The binder covers a patch of strands and loops on a phage head closure protein, where exposed hydrophobic side chains lie beside charged ones. It is a nanobody, numbered sequentially along its chain. All structures and binding effects here are inferred by computation, not observed.

Target: MAAAIVDPGSLRHELVLENYAAIGDATGAIELRWTPVARFWGLVEPLATAVRLLGQSELSEATHRVTLRMRRGIVRGMRLRRRGRIYEILSVQELDETGRHLVCQLREETA

Starting binder: DVQLVESGGGLVQPGGSLRLSCAASESFSGFNFLAWYRQGPGEQRELVAVILIGPNEVYADSVKGRFTISRDNAKNMVYLLMSNLRPEDTAVYYCNRGKRKPWGQGTQVTVSS

A model of the two together, with the target as the first chain:
């Protein structure tokens, strides 16, 4: 859609942005750990039922999208946590030409 | 899904050098994170080197000062330059975008006199 209107009250889901961090231990080994890097409000929406039924390419890629206010530091491969649910960030795009909001395509982790 | 293919392994004498390559099926400019792991005979896979967005590299102490991780976004490549190799560096080496399954085939490095 061209210019979209986002009701600020609709961004009601609290989200934790996580990224890998390399953590050292006393032996000099390192490990990767998902680490919170930001918290913000957004709106997580499942993709339409027709997308879920159309084929594995749609289900194997995006399952949800999130709309949030513009911010830096969100890139593909990070993840969002909402309570007990985990979403991989597959893409990051501006909602419209105004630059006020981002839309991310998400895949919910099925592990 | 991004596919990663490791290459550049081989047989080398102690003190020698090798450069491993990790080729990605998509542009690295959007990648958050890339890591090299290794797994020696009978051992668990261990993290060796990590490159984050920006000039932020992290190394296990066992390889610090001898290994250098780097990326070339134009070629969609990540490299591991290994120098002053030791027999204990013998392992299959893997690159990964974290700890994501499935792992690649890896590339064998053998350090032997």
């Amino acid at each position: 859609m061209a210019a979209a209107i986002v009701d600020p009250g609709s961004l009601r889901h609290e989200l934790v942005l996580e990224n890998y961090a390399a953590i050292g231990d006393a032996t000099g080994a390192i490990e990767l750990r998902w680490t919170p890097v930001a918290r913000f409000w957004g709106l997580v929406e499942p993709l339409a039922t027709a997308v879920r039924l159309l084929g594995q390419s749609e289900l194997s890629e995006a399952t949800h999208r999130v709309t949030l206010r513009m911010r830096r530091g969100i890139v593909r491969g990070m993840r969002l946590r909402r309570r007990g649910r985990i979403y991989e960030i597959l893409s990051v795009q501006e909602l419209d030409e105004t630059g006020r909001h981002l839309v991310c395509q998400l895949r919910e982790e099925t592990a | 899904d991004v596919q990663l293919v490791e290459s550049g392994g081989g047989l080398v004498q102690p003190g020698g050098s090798l450069r491993l390559s990790c080729a990605a099926s998509e542009s690295f400019s959007g990648f958050n994170f890339l890591a090299w792991y290794r797994q020696g005979p009978g051992e668990q896979r261990e993290l060796v080197a990590v490159i984050l967005i920006g000039p932020n590299e992290v190394y296990a102490d066992s390889v610090k000062g001898r290994f250098t991780i780097s990326r070339d976004n134009a070629k969609n490549m990540v490299y591991l330059l290994m120098s002053n190799l030791r027999p204990e560096d013998t392992a299959v080496y893997y690159c990964n975008r974290g700890k994501r399954k499935p792992w690649g085939q890896g590339t064998q490095v053998t350090v032997s006199s």

Initially, CDR1 meets target N19, Y20, L32 and the V75–G77 stretch. The framework and CDR2 cover target A22, G28 and I30–L32, while CDR3 reaches target E88.

## Mutant 1

Swapping in I53→V + G98→T is predicted to leave a much weaker binder. CDR2 position 53 grazes target V75 either way, while CDR3 position 98 loses its faint touch on target Y20 and L32. Contacts with target V75 and E31 slip elsewhere, but such small changes hardly explain the drop.

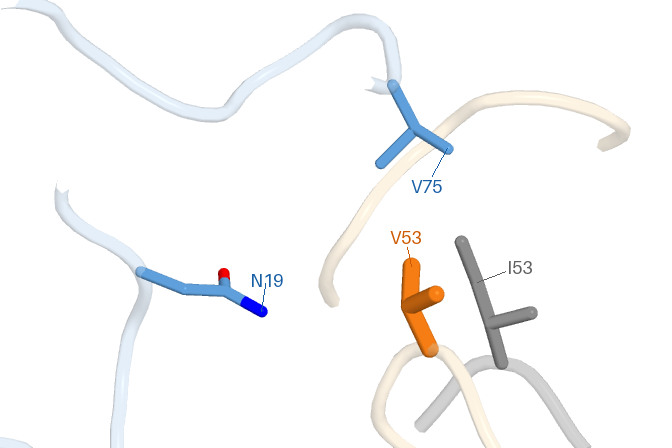
I53→V near target N19 and V75, with the old side chain gray, the new one orange and target residues blue. These views use one predicted model apiece and draw its polar contacts as dashes; a bond that most other predictions lack is treated as absent in the text.

## Mutant 2

After F33→Y + R97→K, predicted affinity falls sharply, and no reliable pose emerges. Binder F33 had rested against target Y20 and L32, where an added hydroxyl may be hard to accommodate. Binder R97 had only skimmed target Y20 and E88.

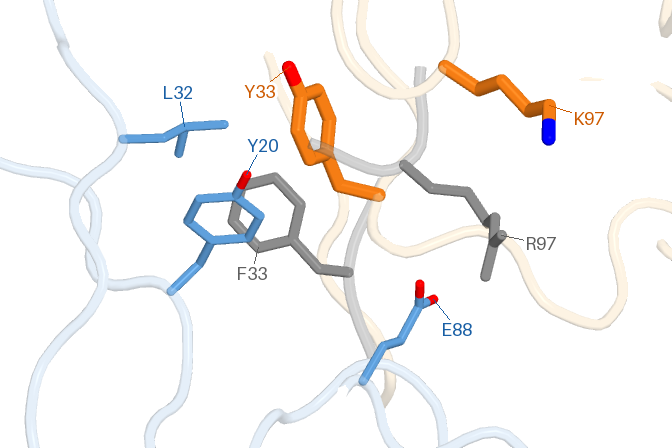
F33→Y + R97→K with target Y20, L32 and E88.

## Mutant 3

Following N32→A + F33→L, the binder is expected to bind more tightly. Binder A32 gives up the hydrogen bond to target N19 but pairs backbones with target R76. Binder L33 keeps the contacts with target Y20 and L32, and binder V50 now reaches that leucine too. Smaller side chains may let CDR1 settle closer. This becomes the working design.

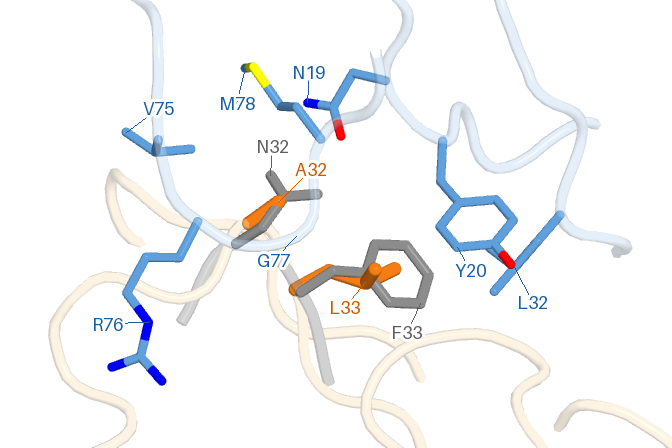
N32→A + F33→L with target N19, Y20, L32 and V75–M78.

## Mutant 4

Our calculations indicate that G30→D + F31→W + R100→Y is neutral toward complex formation. In CDR1, D30 adds a salt bridge to target R76, and W31 leans on that arginine as phenylalanine did. In CDR3, Y100 still touches target E88 but forfeits the salt bridge. Gain and loss may cancel, and the working design stands.

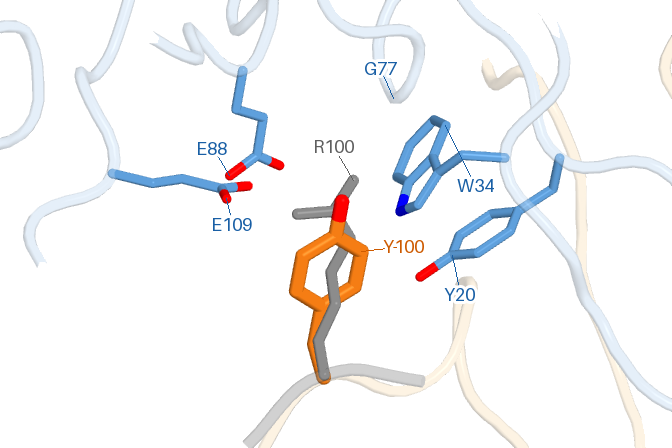
R100→Y with target Y20, G77 and E88.

## Mutant 5

For the binder carrying G30→N + V58→A + K99→G, predicted association is disfavored relative to the working design. Binder N30 loses glycine's backbone bond to target R76, A58 scarcely reaches target A22 and I30, and G99 drops a hydrogen bond to target Y20. Any of these could contribute.

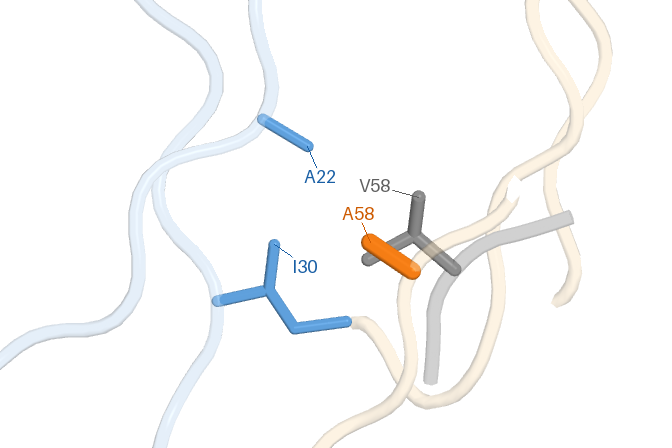
V58→A with target A22 and I30.

## Mutant 6

With S27→Q + R97→K + K99→Y in place, modelled binding is about the same, so nothing is adopted. Binder Q27 preserves the hydrogen bond to target R76. Binder K97 loses the salt bridge to target E88, perhaps offset by Y99 lying against target Y20 and L32. That K97 is tolerated here casts suspicion on Y33 in mutant 2.

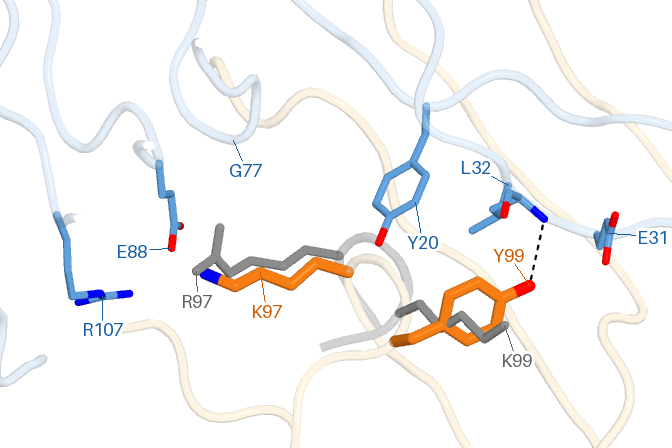
K99→Y + R97→K with target Y20, L32, E88 and R107.

## Mutant 7

Swapping in A32→G + Y59→L + R100→G leaves a far weaker predicted binder, with no dependable pose. Binder A32 had engaged target R76 and G77, R100 had paired with target E88, and Y59 was marginal. The glycines remove side chains and may make both loops too floppy.

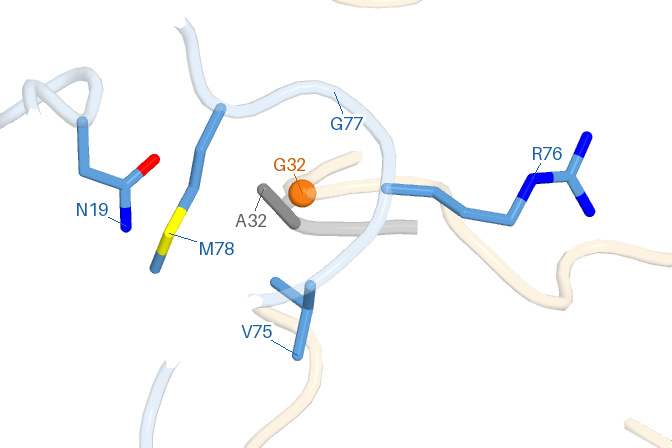
A32→G laid onto the earlier pose, with target N19 and V75–M78.

## Mutant 8

After F31→Y + R97→N, the binder shows a computed loss in affinity. Binder Y31 still rests on target R76, but N97 leaves target E88, which binder K99 picks up. Binder S27 also loses its bond to target R76. Mutant 6 tolerated losing the same E88 bridge, so that alone seems insufficient explanation.

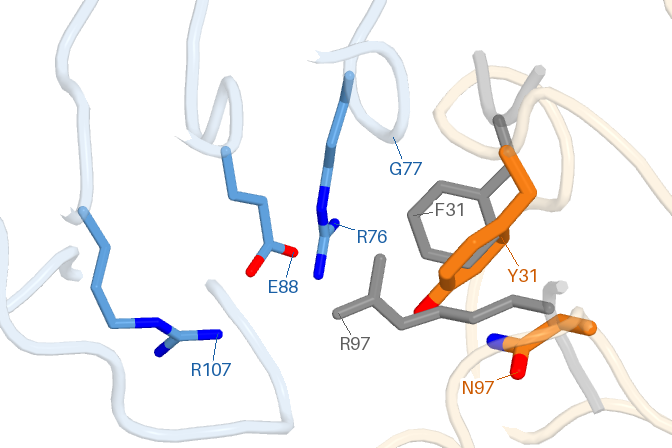
R97→N + F31→Y with target R76, G77, E88 and R107.

## Mutant 9

Following G30→Q + V50→F, the binder is predicted to bind much less tightly and has no trustworthy pose. Binder G30 had paired backbones with target R76, and V50 in CDR2 had touched target L32. A phenyl ring may overfill that space, though the glutamine could also be responsible.

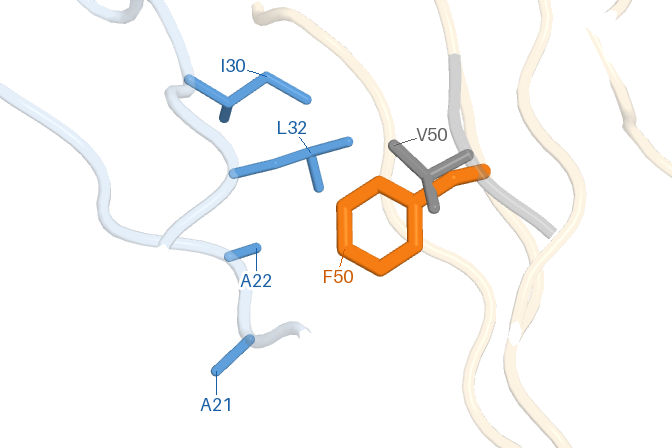
V50→F with target A21, A22, I30 and L32.

## Mutant 10

Our calculations indicate that G30→R + V50→R + I53→V strongly disfavors complex formation, again without a credible pose. Arginine at binder position 30 would face target R76, and at 50 it would bring charge against hydrophobic target L32. Both look costly, and I53→V, near target V75, also featured in mutant 1.

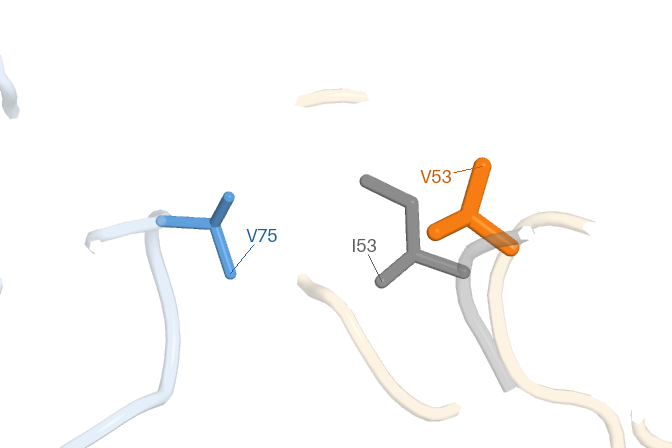
I53→V laid onto the earlier pose, with target V75.

## Mutant 11

For the binder carrying F31→L + E57→I, predicted association is on par with the working design, which is kept. Binder L31 lies against target R76 as the ring did, suggesting aromaticity is unnecessary. CDR2 position 57 makes no lasting contact either way.

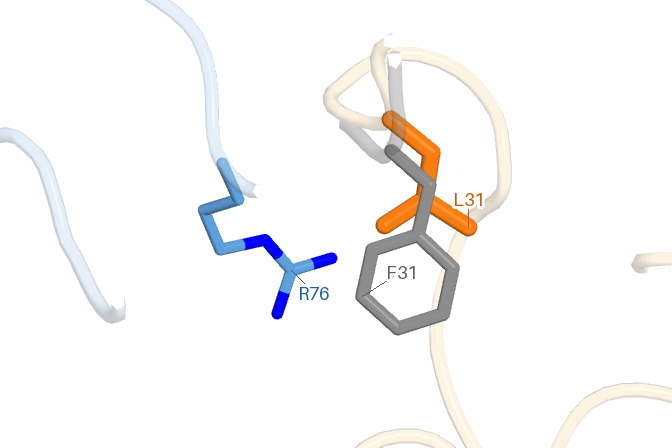
F31→L with target R76.

## Mutant 12

With A32→N + E57→I + V58→S in place, modelled binding is stronger. Binder N32 keeps the backbone pairing with target R76, regains target N19 and adds a hydrogen bond to the backbone of target G77. Binder I57 stays clear, while S58 largely withdraws from target A22 and I30. The restored asparagine is the likeliest contributor, though it is not tested alone. All three mutations carry forward.

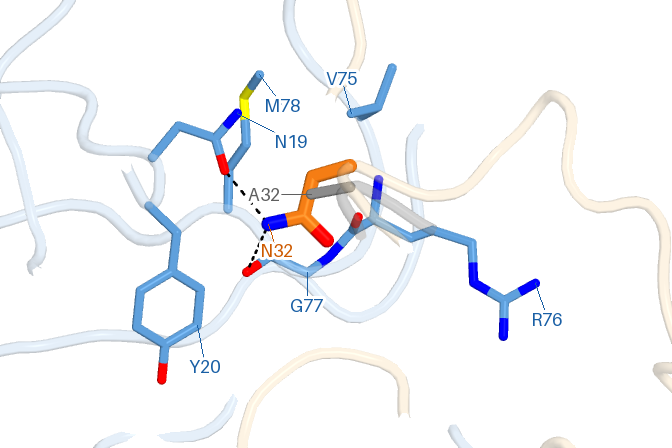
A32→N with target N19, Y20 and V75–M78.

## Mutant 13

Swapping in E26→D + N32→D + L52→R is expected to leave a weaker binder. The shorter D26 loses the salt bridge to target R76. Binder D32 holds target N19 but releases R76 and G77, plausibly because a carboxylate cannot donate hydrogen bonds as an amide does. Binder R52 trades packing against target Y20 for a bond to its backbone.

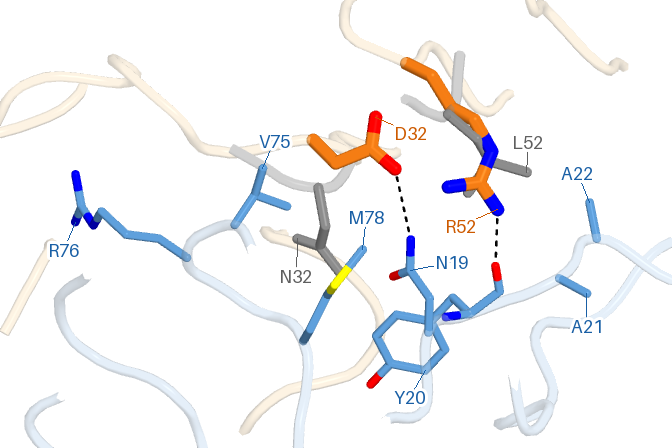
N32→D + L52→R with target N19–A22, V75, R76 and M78.

## Mutant 14

After G30→N + N32→A, predicted affinity drops below the working design's. Binder N30 again loses the backbone bond to target R76, as in mutant 5. Binder A32 keeps its own backbone pairing but surrenders the hydrogen bonds to target N19 and G77, so the whole loop is probably less well anchored.

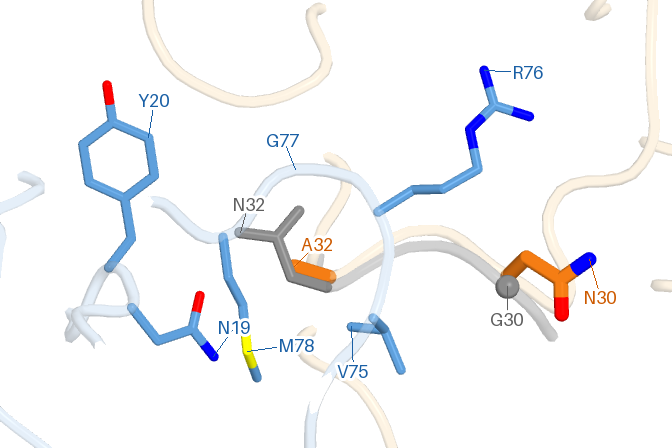
N32→A + G30→N with target N19, Y20 and V75–M78.

## Mutant 15

Following F31→L + L52→F + K99→P, the binder is computed to bind more tightly. Binder F52 extends leucine's contact from target Y20 to A21, and P99 trades a hydrogen bond for packing against both target Y20 and L32. Binder K101 replaces R100 as a partner of target E88. Since L31, still against target R76, seemed neutral earlier, better coverage of Y20 is the likelier cause. This becomes the working design.

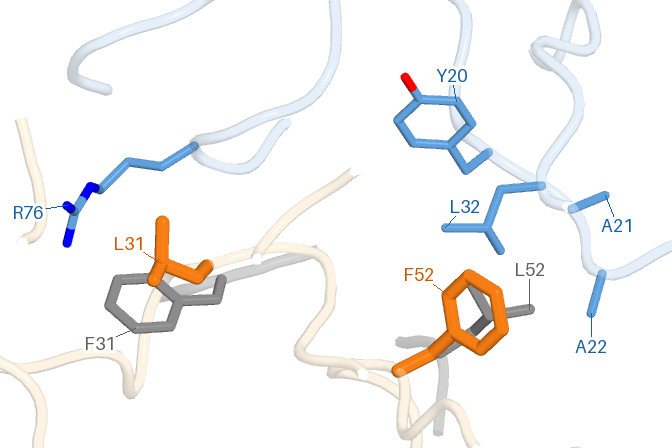
L52→F + F31→L with target Y20–A22, L32 and R76.

## Mutant 16

Our calculations indicate that L31→F + L33→D + Y59→W heavily disfavors complex formation. Binder F31 still meets target R76, and position 59 remains at the edge of target I30. Binder D33, however, abandons target L32 and only brushes Y20, while P99 also loses that leucine. A carboxylate in this hydrophobic patch is the probable cause.

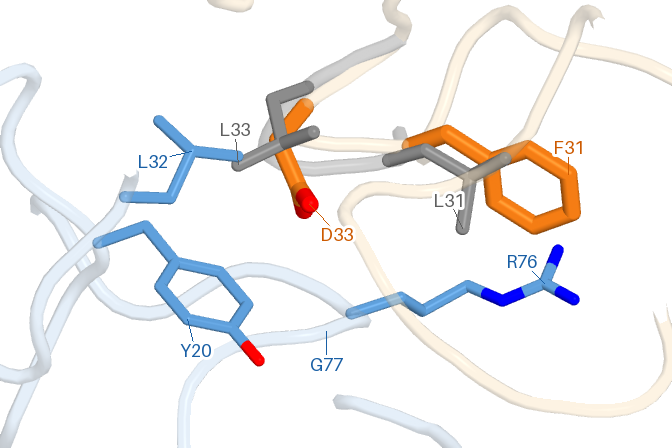
L33→D + L31→F with target Y20, L32, R76 and G77.

## What the target wants

The best design is mutant 15, predicted to bind far better than the start, with a confidently modelled interface. It carries F31→L + F33→L + L52→F + E57→I + V58→S + K99→P.

Final binder: DVQLVESGGGLVQPGGSLRLSCAASESFSGLNLLAWYRQGPGEQRELVAVIFIGPNISYADSVKGRFTISRDNAKNMVYLLMSNLRPEDTAVYYCNRGPRKPWGQGTQVTVSS

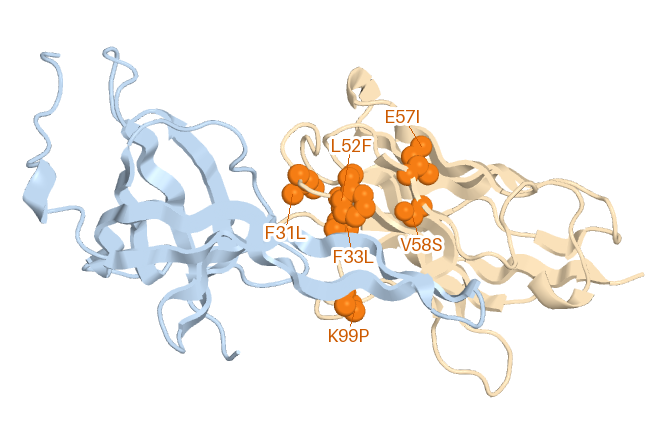
The final complex, with the target pale blue, the binder pale orange and side chains that differ from the start as orange spheres.

The predictions favor hydrophobic cover for target Y20 and L32, supplied by binder L33, V50, F52 and P99, with framework L47 alongside. They also favor a hydrogen-bonded CDR1 along target N19, R76 and G77: glycine at binder position 30, asparagine at 32, and glutamate at 26 to pair with the arginine. Binder position 31 accepts several large hydrophobic side chains. Target E88 draws a basic CDR3 partner, though which one varies.

The predictions argue against polar or charged groups at binder position 33, bulk or charge at 50, shortening I53, and glycine or aspartate at 32. Among replacements for binder G30, only aspartate appears in a mutant that holds its ground. Because mutations always come in groups, these preferences remain inferences.